A tryptophan sits in a loop of an EFR1 family ferrodoxin from Selenomonadaceae, between a tyrosine and a glutamate. This protein is our target, and its partner is a helical minibinder of 87 residues. All structures here are computed, and the effect of each replacement is inferred from those predictions, not measured.

The target: MVIYFSATGTNKYVAQELAKATGEAMLPLKDLVRNNKYDIKIADGENLGIVVPTYWEGLPSILLDYLEKVRFEFAGSNHYCYFVATYGCDYGNILSTAQKEFSKVGVHFDSLYAARFVDNWSPMFYLKDASRNRCAEENGEAETRRIVQQVLCKEKGHTMPNQ

The starting binder: GLKELFRKVFGGLISEEAIDLFVELAEAKTADERQKFRQKIVSILKFEDLIKMADRLAKKFRSGKVSYSEEKRLGGLIMNVVNHEFN

Structure prediction before any mutation:
């Protein structure tokens, strides 16, 4: 399954490309919150992907609020867990933060990825750009294809250093 | 502290009541309390008001009137409300 949060469509695009390639279901985080879905069961052989934007304070507060309430239940031991952050300028410490926060709810990521979508100015872009279809650009599409291949291969131990 | 930073950047743009609510949002310790303060904020601020706040923050950052860490702190609180209430 791919759980994603998308304000501007970029993360939805990334989640769609992952889901198309892997055959995984897409789960919008807002729908999980709205429907009070806090018991998440991952079947044996099923992957868990998390796809979120990088905000100024790191992880989106909607995800942090969700992690206060969620229980992840893994059936068996055959899982690939991965994290993808999208970013414009830099991703700071979001990957190490994600590992730390998800460990509190029993999730260990096999790999953590960051995908750059070349949008130069994050606050104005998120708030003034009402384009719900600005989910990708040429660089972001290439980064997404690379990450999709790494996930298809179930690459382990991949992470990027803090910026 | 944080209230004085809000006044410095957003004074004259939003009310003292709105500033107090953002400070309470930042200090809230549970998801339910944070949601309560977000709902209070949007009862007095429209989406366009949040856009105006982000624009002023950006201008003060570009002019050197706020630091990078101050911009991240304030921008993060604006996006907290936007992502939960408008997105």
């Amino acid at each position: 399954m791919v759980i994603y949060f998308s304000a501007t469509g970029t993360n939805k695009y990334v989640a769609q490309e992952l889901a198309k390639a892997t055959g995984e279901a897409m789960l919008p985080l807002k729908d999980l919150v709205r429907n009070n879905k806090y018991d998440i069961k991952i079947a044996d052989g099923e992957n868990l992907g998390i796809v979120v934007p990088t905000y100024w304070e790191g992880l989106p507060s909607i995800l942090l609020d969700y992690l206060e309430k969620v229980r992840f239940e893994f059936a068996g031991s055959n899982h690939y867990c991965y994290f993808v952050a999208t970013y414009g300028c830099d991703y700071g410490n979001i990957l190490s933060t994600a590992q730390k926060e998800f460990s509190k709810v029993g999730v260990h990521f096999d790999s953590l990825y960051a995908a750059r979508f070349v949008d130069n100015w994050s606050p104005m872009f998120y708030l003034k750009d009402a384009s719900r279809n600005r989910c990708a650009e040429e660089n972001g599409e290439a980064e997404t294809r690379r990450i999709v291949q790494q996930v298809l291969c179930k690459e382990k131990g991949h992470t990027m250093p803090n910026q | 502290g944080l209230k004085e930073l809000f006044r410095k950047v957003f004074g004259g743009l939003i009310s003292e009541e709105a500033i107090d609510l953002f400070v309470e949002l930042a200090e809230a310790k549970t998801a339910d309390e944070r949601q309560k303060f977000r709902q209070k904020i949007v009862s007095i601020l429209k989406f366009e008001d949040l856009i105006k706040m982000a624009d002023r923050l950006a201008k003060k950052f570009r002019s050197g009137k706020v630091s990078y860490s101050e911009e991240k702190r304030l921008g993060g609180l604006i996006m907290n409300v936007v992502n939960h209430e408008f997105n």

Each mutant is built on and compared with the best binder so far, which we call the reference. At first that is the starting binder, which the prediction cannot place on the target with confidence.

R38→K, in the binder's third helix, ranks worse than the reference. Lysine keeps the positive charge but gives up arginine's broad, hydrogen-bonding tip. Neither version docks reliably, so contacts cannot tell us whether that matters.

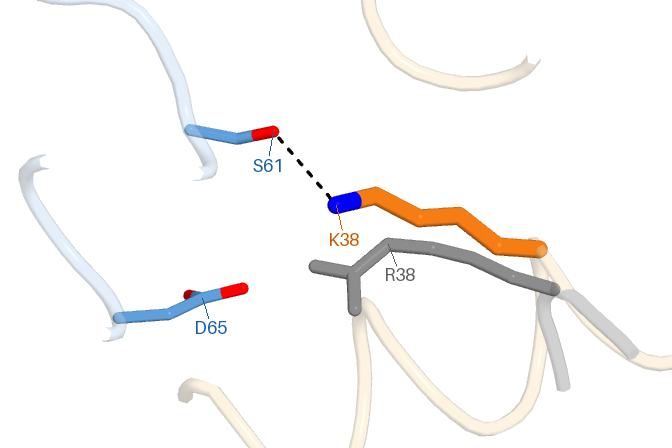
R38→K near target S61 and D65, with the old side chain in gray, the new one in orange and target residues in blue. Dashes in these pictures mark polar contacts in a single prediction; the description keeps to bonds found in a majority of the models.

L77→I, in the fifth helix, scores below the reference. Isoleucine branches close to the backbone and generally suits a helix less well than leucine, a possible cause, though the binder's placement remains uncertain.

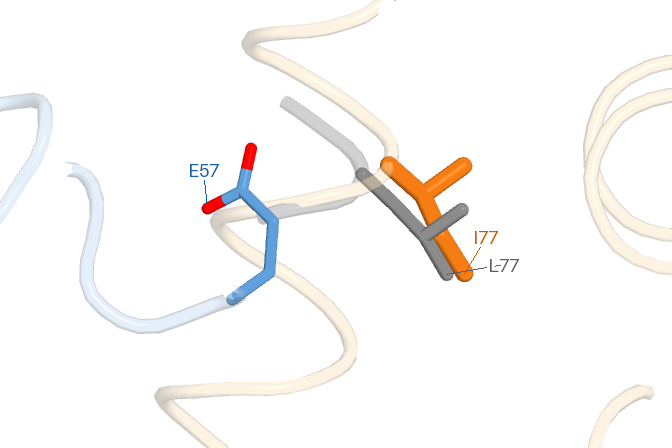
L77→I, shown with target E57.

R62→A, in the fourth helix, is predicted to bind more weakly. A long, charged side chain shrinks to a methyl group, but there is no settled interface in which to trace the effect.

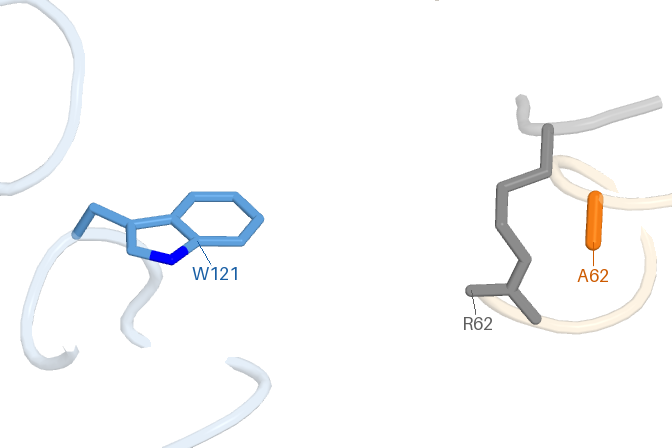
R62→A, shown with target W121.

R73→M, in the fifth helix, ranks worse. Methionine keeps much of arginine's length without its charge, and the binder still finds no definite position.

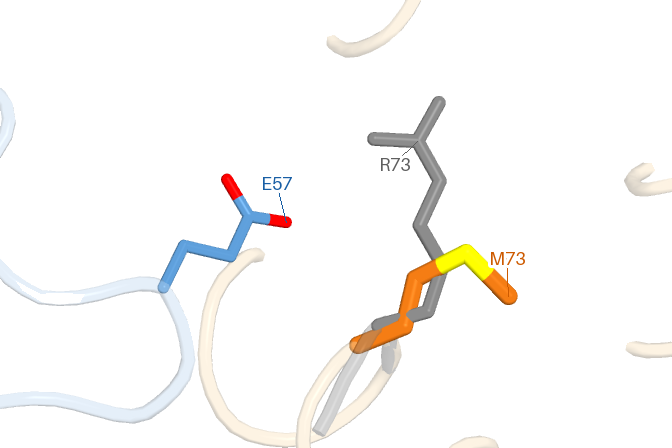
R73→M, shown with target E57.

V82→K, farther along that helix, scores below the reference. It puts a charge where a small hydrophobic group was, in a complex too uncertain to explain the loss.

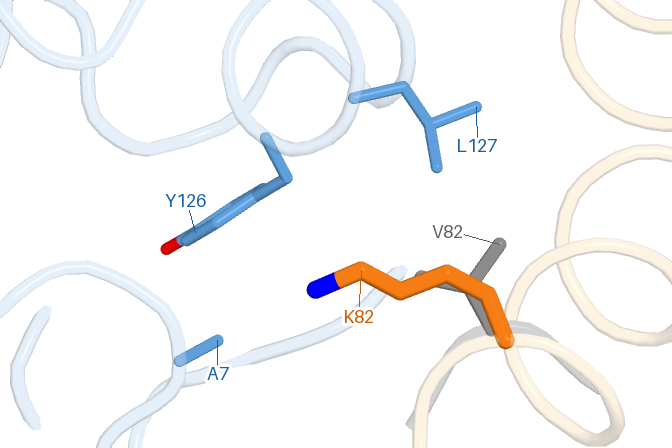
V82→K, with target A7, Y126 and L127.

R38→Y is predicted to bind more weakly. An aromatic ring, like lysine, fails to stand in for this third-helix arginine, and the docking stays unresolved.

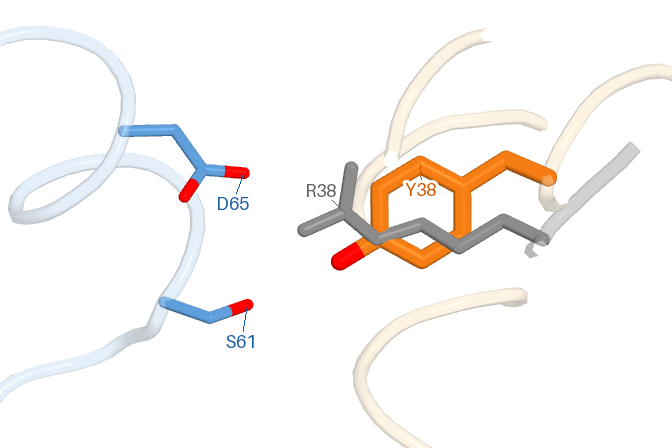
R38→Y, with target S61 and D65.

N83→D, in the fifth helix, ranks far better and becomes the reference. The binder now has a confident placement. Its D83 rests against target F5 and Y55 and hydrogen bonds to Y55, while its backbone bonds to target K30. Aspartate is nearly the same shape as asparagine, so the negative charge is the likely cause: a carboxylate is a good acceptor for a tyrosine hydroxyl, and the nearby lysine may favor it too.

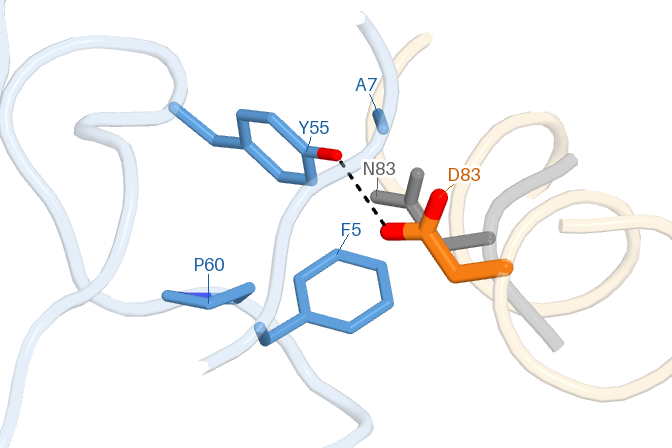
N83→D, with target F5, A7, Y55 and P60.

H84→Y, next door, scores far below the new reference. The histidine lies against target I62 and D65. Tyrosine keeps those contacts, reaches target V33 and hydrogen bonds to D65. Elsewhere, binder N80 gains a hydrogen bond to target S61, while binder A31 loses touch with D65. The larger ring may shift the binder's seating at a cost the added contacts cannot repay.

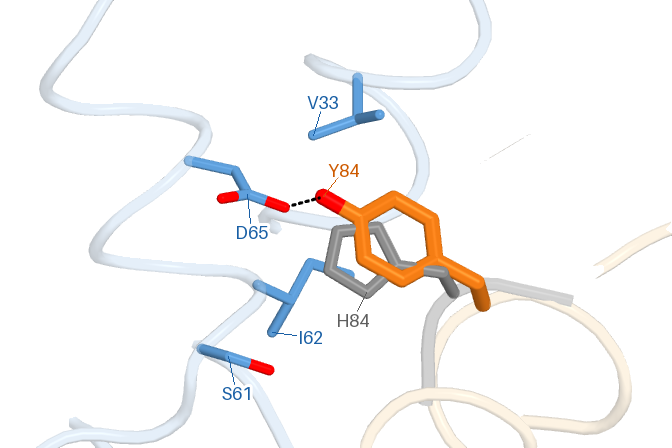
H84→Y, with target V33, S61, I62 and D65.

R34→Q, in the third helix, is predicted to bind far more weakly. The arginine forms salt bridges with D65 and E68 on a target helix. Shorter, neutral glutamine cannot make them, and the binder's placement becomes uncertain again, suggesting that this charge pairing anchors the complex.

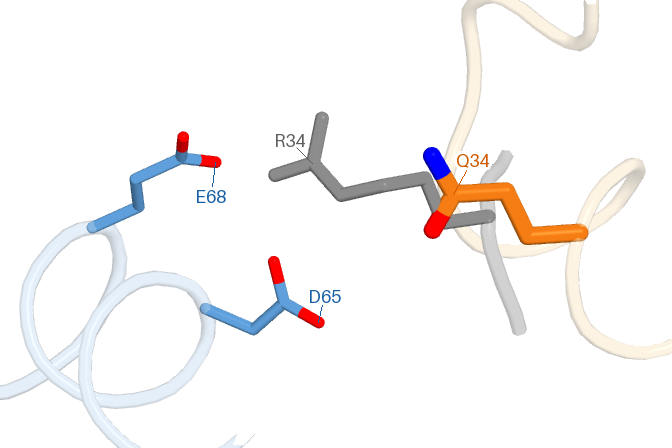
R34→Q, with target D65 and E68.

I78→A, in the fifth helix, ranks about level with the reference and is not kept. Isoleucine only grazes target L127, and alanine makes no lasting contact, so there seems to be little to lose at the interface.

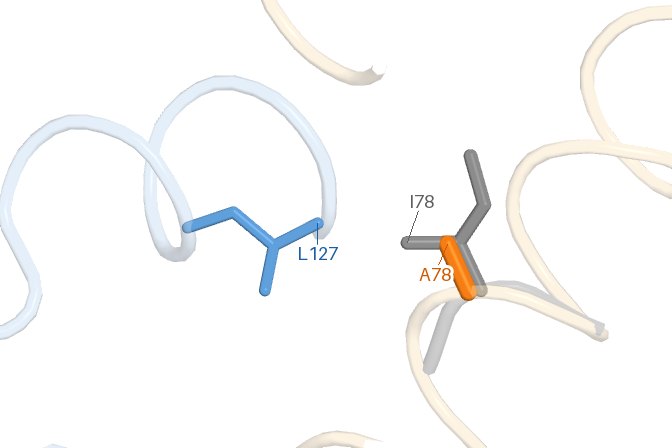
I78→A, shown with target L127.

R38→E ranks far worse. In the docked reference, this arginine forms a salt bridge with target D65. Glutamate would set one acid against another, and that repulsion plausibly explains why the mutant no longer docks reliably.

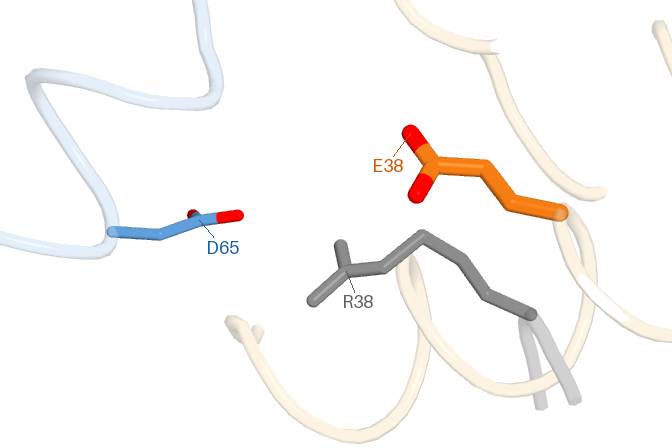
R38→E, shown with target D65.

N87→L, in the binder's C-terminal tail, scores above the reference and is carried forward alongside D83. Asparagine merely brushes target F5, A7 and K30. Leucine settles against A7, and its backbone hydrogen bonds to K30. A nonpolar side chain probably suits the alanine's methyl group better and helps hold the tail in place.

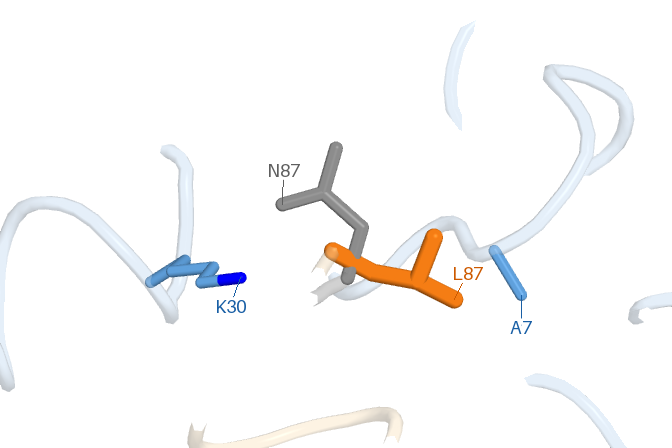
N87→L, with target A7 and K30.

H84→A is predicted to bind far more weakly. In the current reference, the histidine contacts target S61 and I62 and hydrogen bonds to target D65, whereas alanine only skims target K30. Farther off, binder Y68 gains a hydrogen bond to target E57, but target W56 loses its packing with Y68 and its hydrogen bond to binder E71. With both a larger and a smaller residue faring badly, histidine appears to be a close fit.

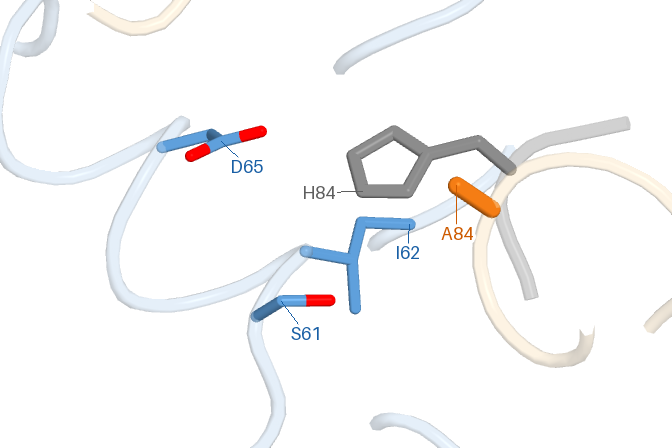
H84→A, with target S61, I62 and D65.

E71→Y, early in the fifth helix, ranks worse. Glutamate both leans on target W56 and hydrogen bonds to it. Tyrosine touches W56 and also target W121, but the bond is gone. The polar partnership seems to be worth more here than extra aromatic contact.

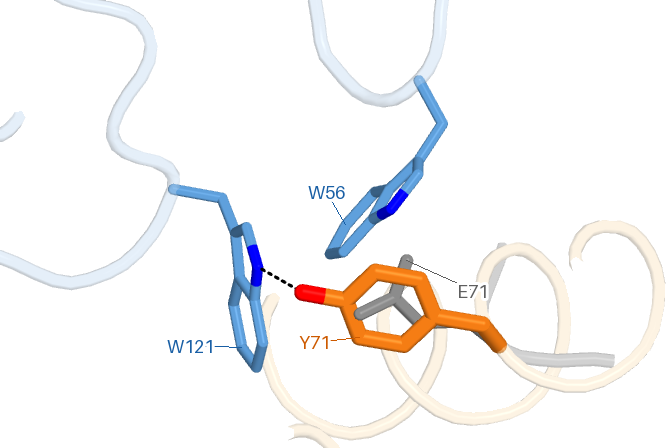
E71→Y, with target W56 and W121.

I78→Q scores below the reference. Isoleucine has no persistent target contact at this stage, and glutamine just reaches target M124. Meanwhile binder I51 parts from target L127, and binder E71 loses its bond and packing with target W56. Since alanine is tolerated here, the trouble may be a long polar group unsettling its surroundings.

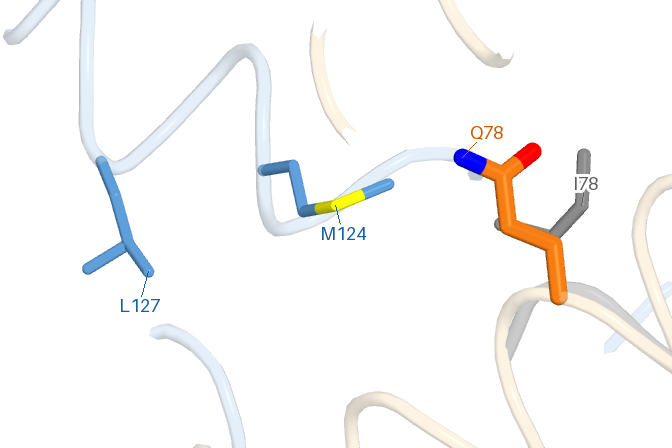
I78→Q, with target M124 and L127.

D83→N, which restores the starting residue, ranks far worse. Asparagine still sits against target F5 and Y55 and still bonds to Y55, and binder H84 gains a hydrogen bond to the backbone of target I62. The mutant does lose the backbone bond from position 83 to target K30. So large a drop with such similar contacts again points toward the charge.

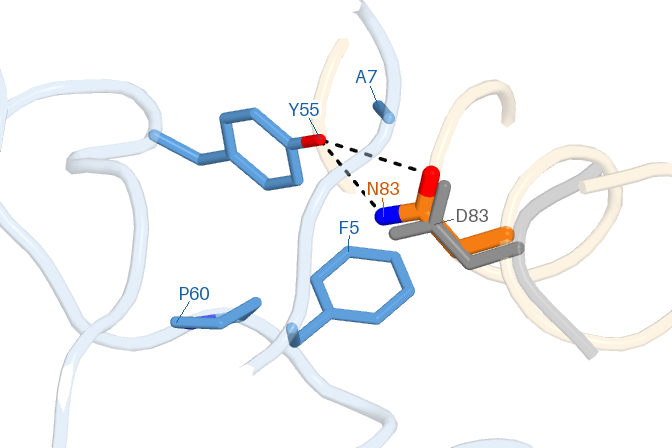
D83→N, with target F5, A7, Y55 and P60.

D83→P is predicted to bind far more weakly. Proline stays against target F5 and Y55 but loses the hydrogen bonds to Y55 and K30. Elsewhere, binder Y68 trades packing with target W56 for a bond to target E57, and binder H84 gains bonds to target S61 and the I62 backbone. Binder E71 loses its bond to W56, and binder N80 leaves S61. Besides lacking the charge, proline probably distorts the helix, which would explain such widespread shifts.

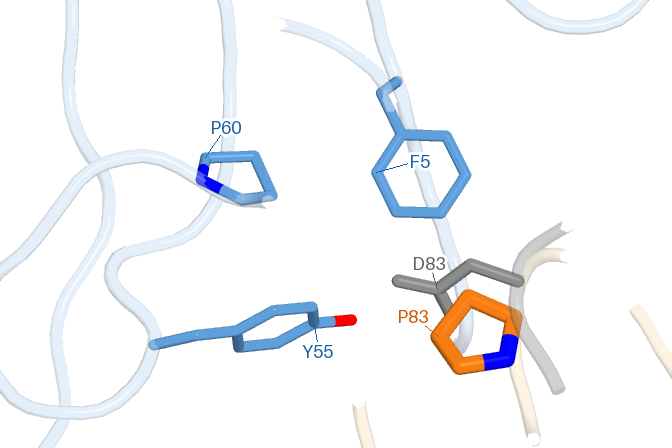
D83→P, with target F5, Y55 and P60.

G76→M, midway along the fifth helix, is predicted to bind more tightly and becomes the reference. Glycine scarcely meets target W56, while methionine lies against both Y55 and W56. Binder K72 also gains a hydrogen bond to the W56 backbone, and binder V82 meets target M124, although binder I51 loses target L127. The flexible, nonpolar side chain likely fills space beside the aromatic rings, and replacing glycine may steady the helix as well.

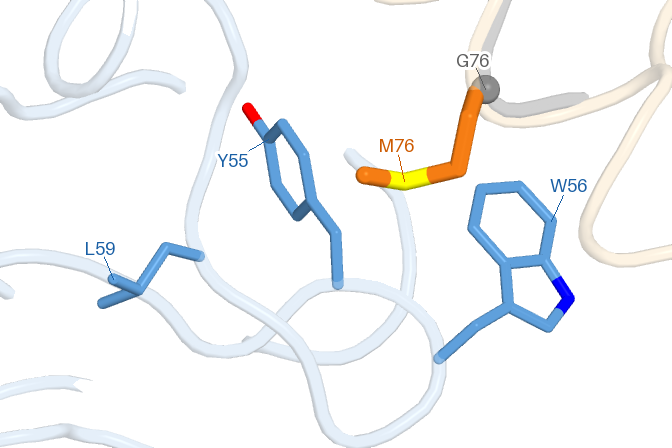
G76→M, with target Y55, W56 and L59.

The best design overall is N83→D + N87→L + G76→M, which ranks far better than the start and has a confidently predicted interface.

Its sequence: GLKELFRKVFGGLISEEAIDLFVELAEAKTADERQKFRQKIVSILKFEDLIKMADRLAKKFRSGKVSYSEEKRLGMLIMNVVDHEFL

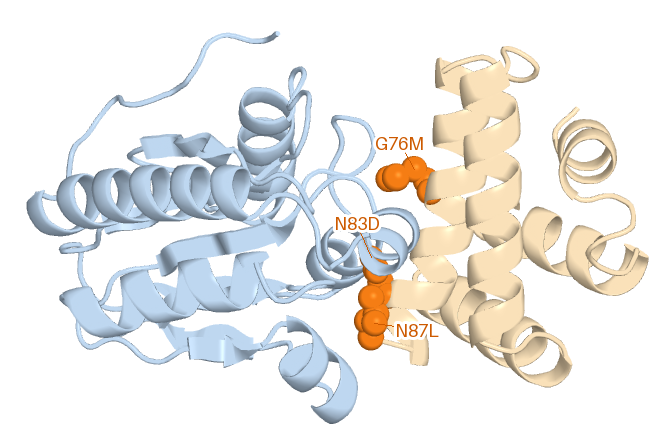
The whole final complex, with the target in pale blue, the binder in pale orange and the side chains that differ from the start as orange spheres.

The predictions favor, above all, an aspartate at binder position 83, placed against target F5 and Y55 and hydrogen bonded to the tyrosine. They also favor arginines at binder positions 34 and 38, facing the target's acidic D65 and E68 patch, and a histidine at 84 beside target I62 and D65.

Around target W56, the preferred partners are a methionine at binder position 76 for packing and a glutamate at 71 for hydrogen bonding. A leucine at 87 covers target A7. Binder I51, A54, I78, M79 and V82 form a nonpolar surface against target M124, though no mutant here establishes how much that patch contributes.

The things to avoid, by these predictions, are neutralizing the charge at binder positions 34 or 83, reversing it at 38, putting proline at 83 or glutamine at 78, and making 84 much larger or smaller. Added bulk is favored where it seems to fill a gap, as at 76, and disfavored where it displaces a well-matched polar side chain, as at 71 and 84.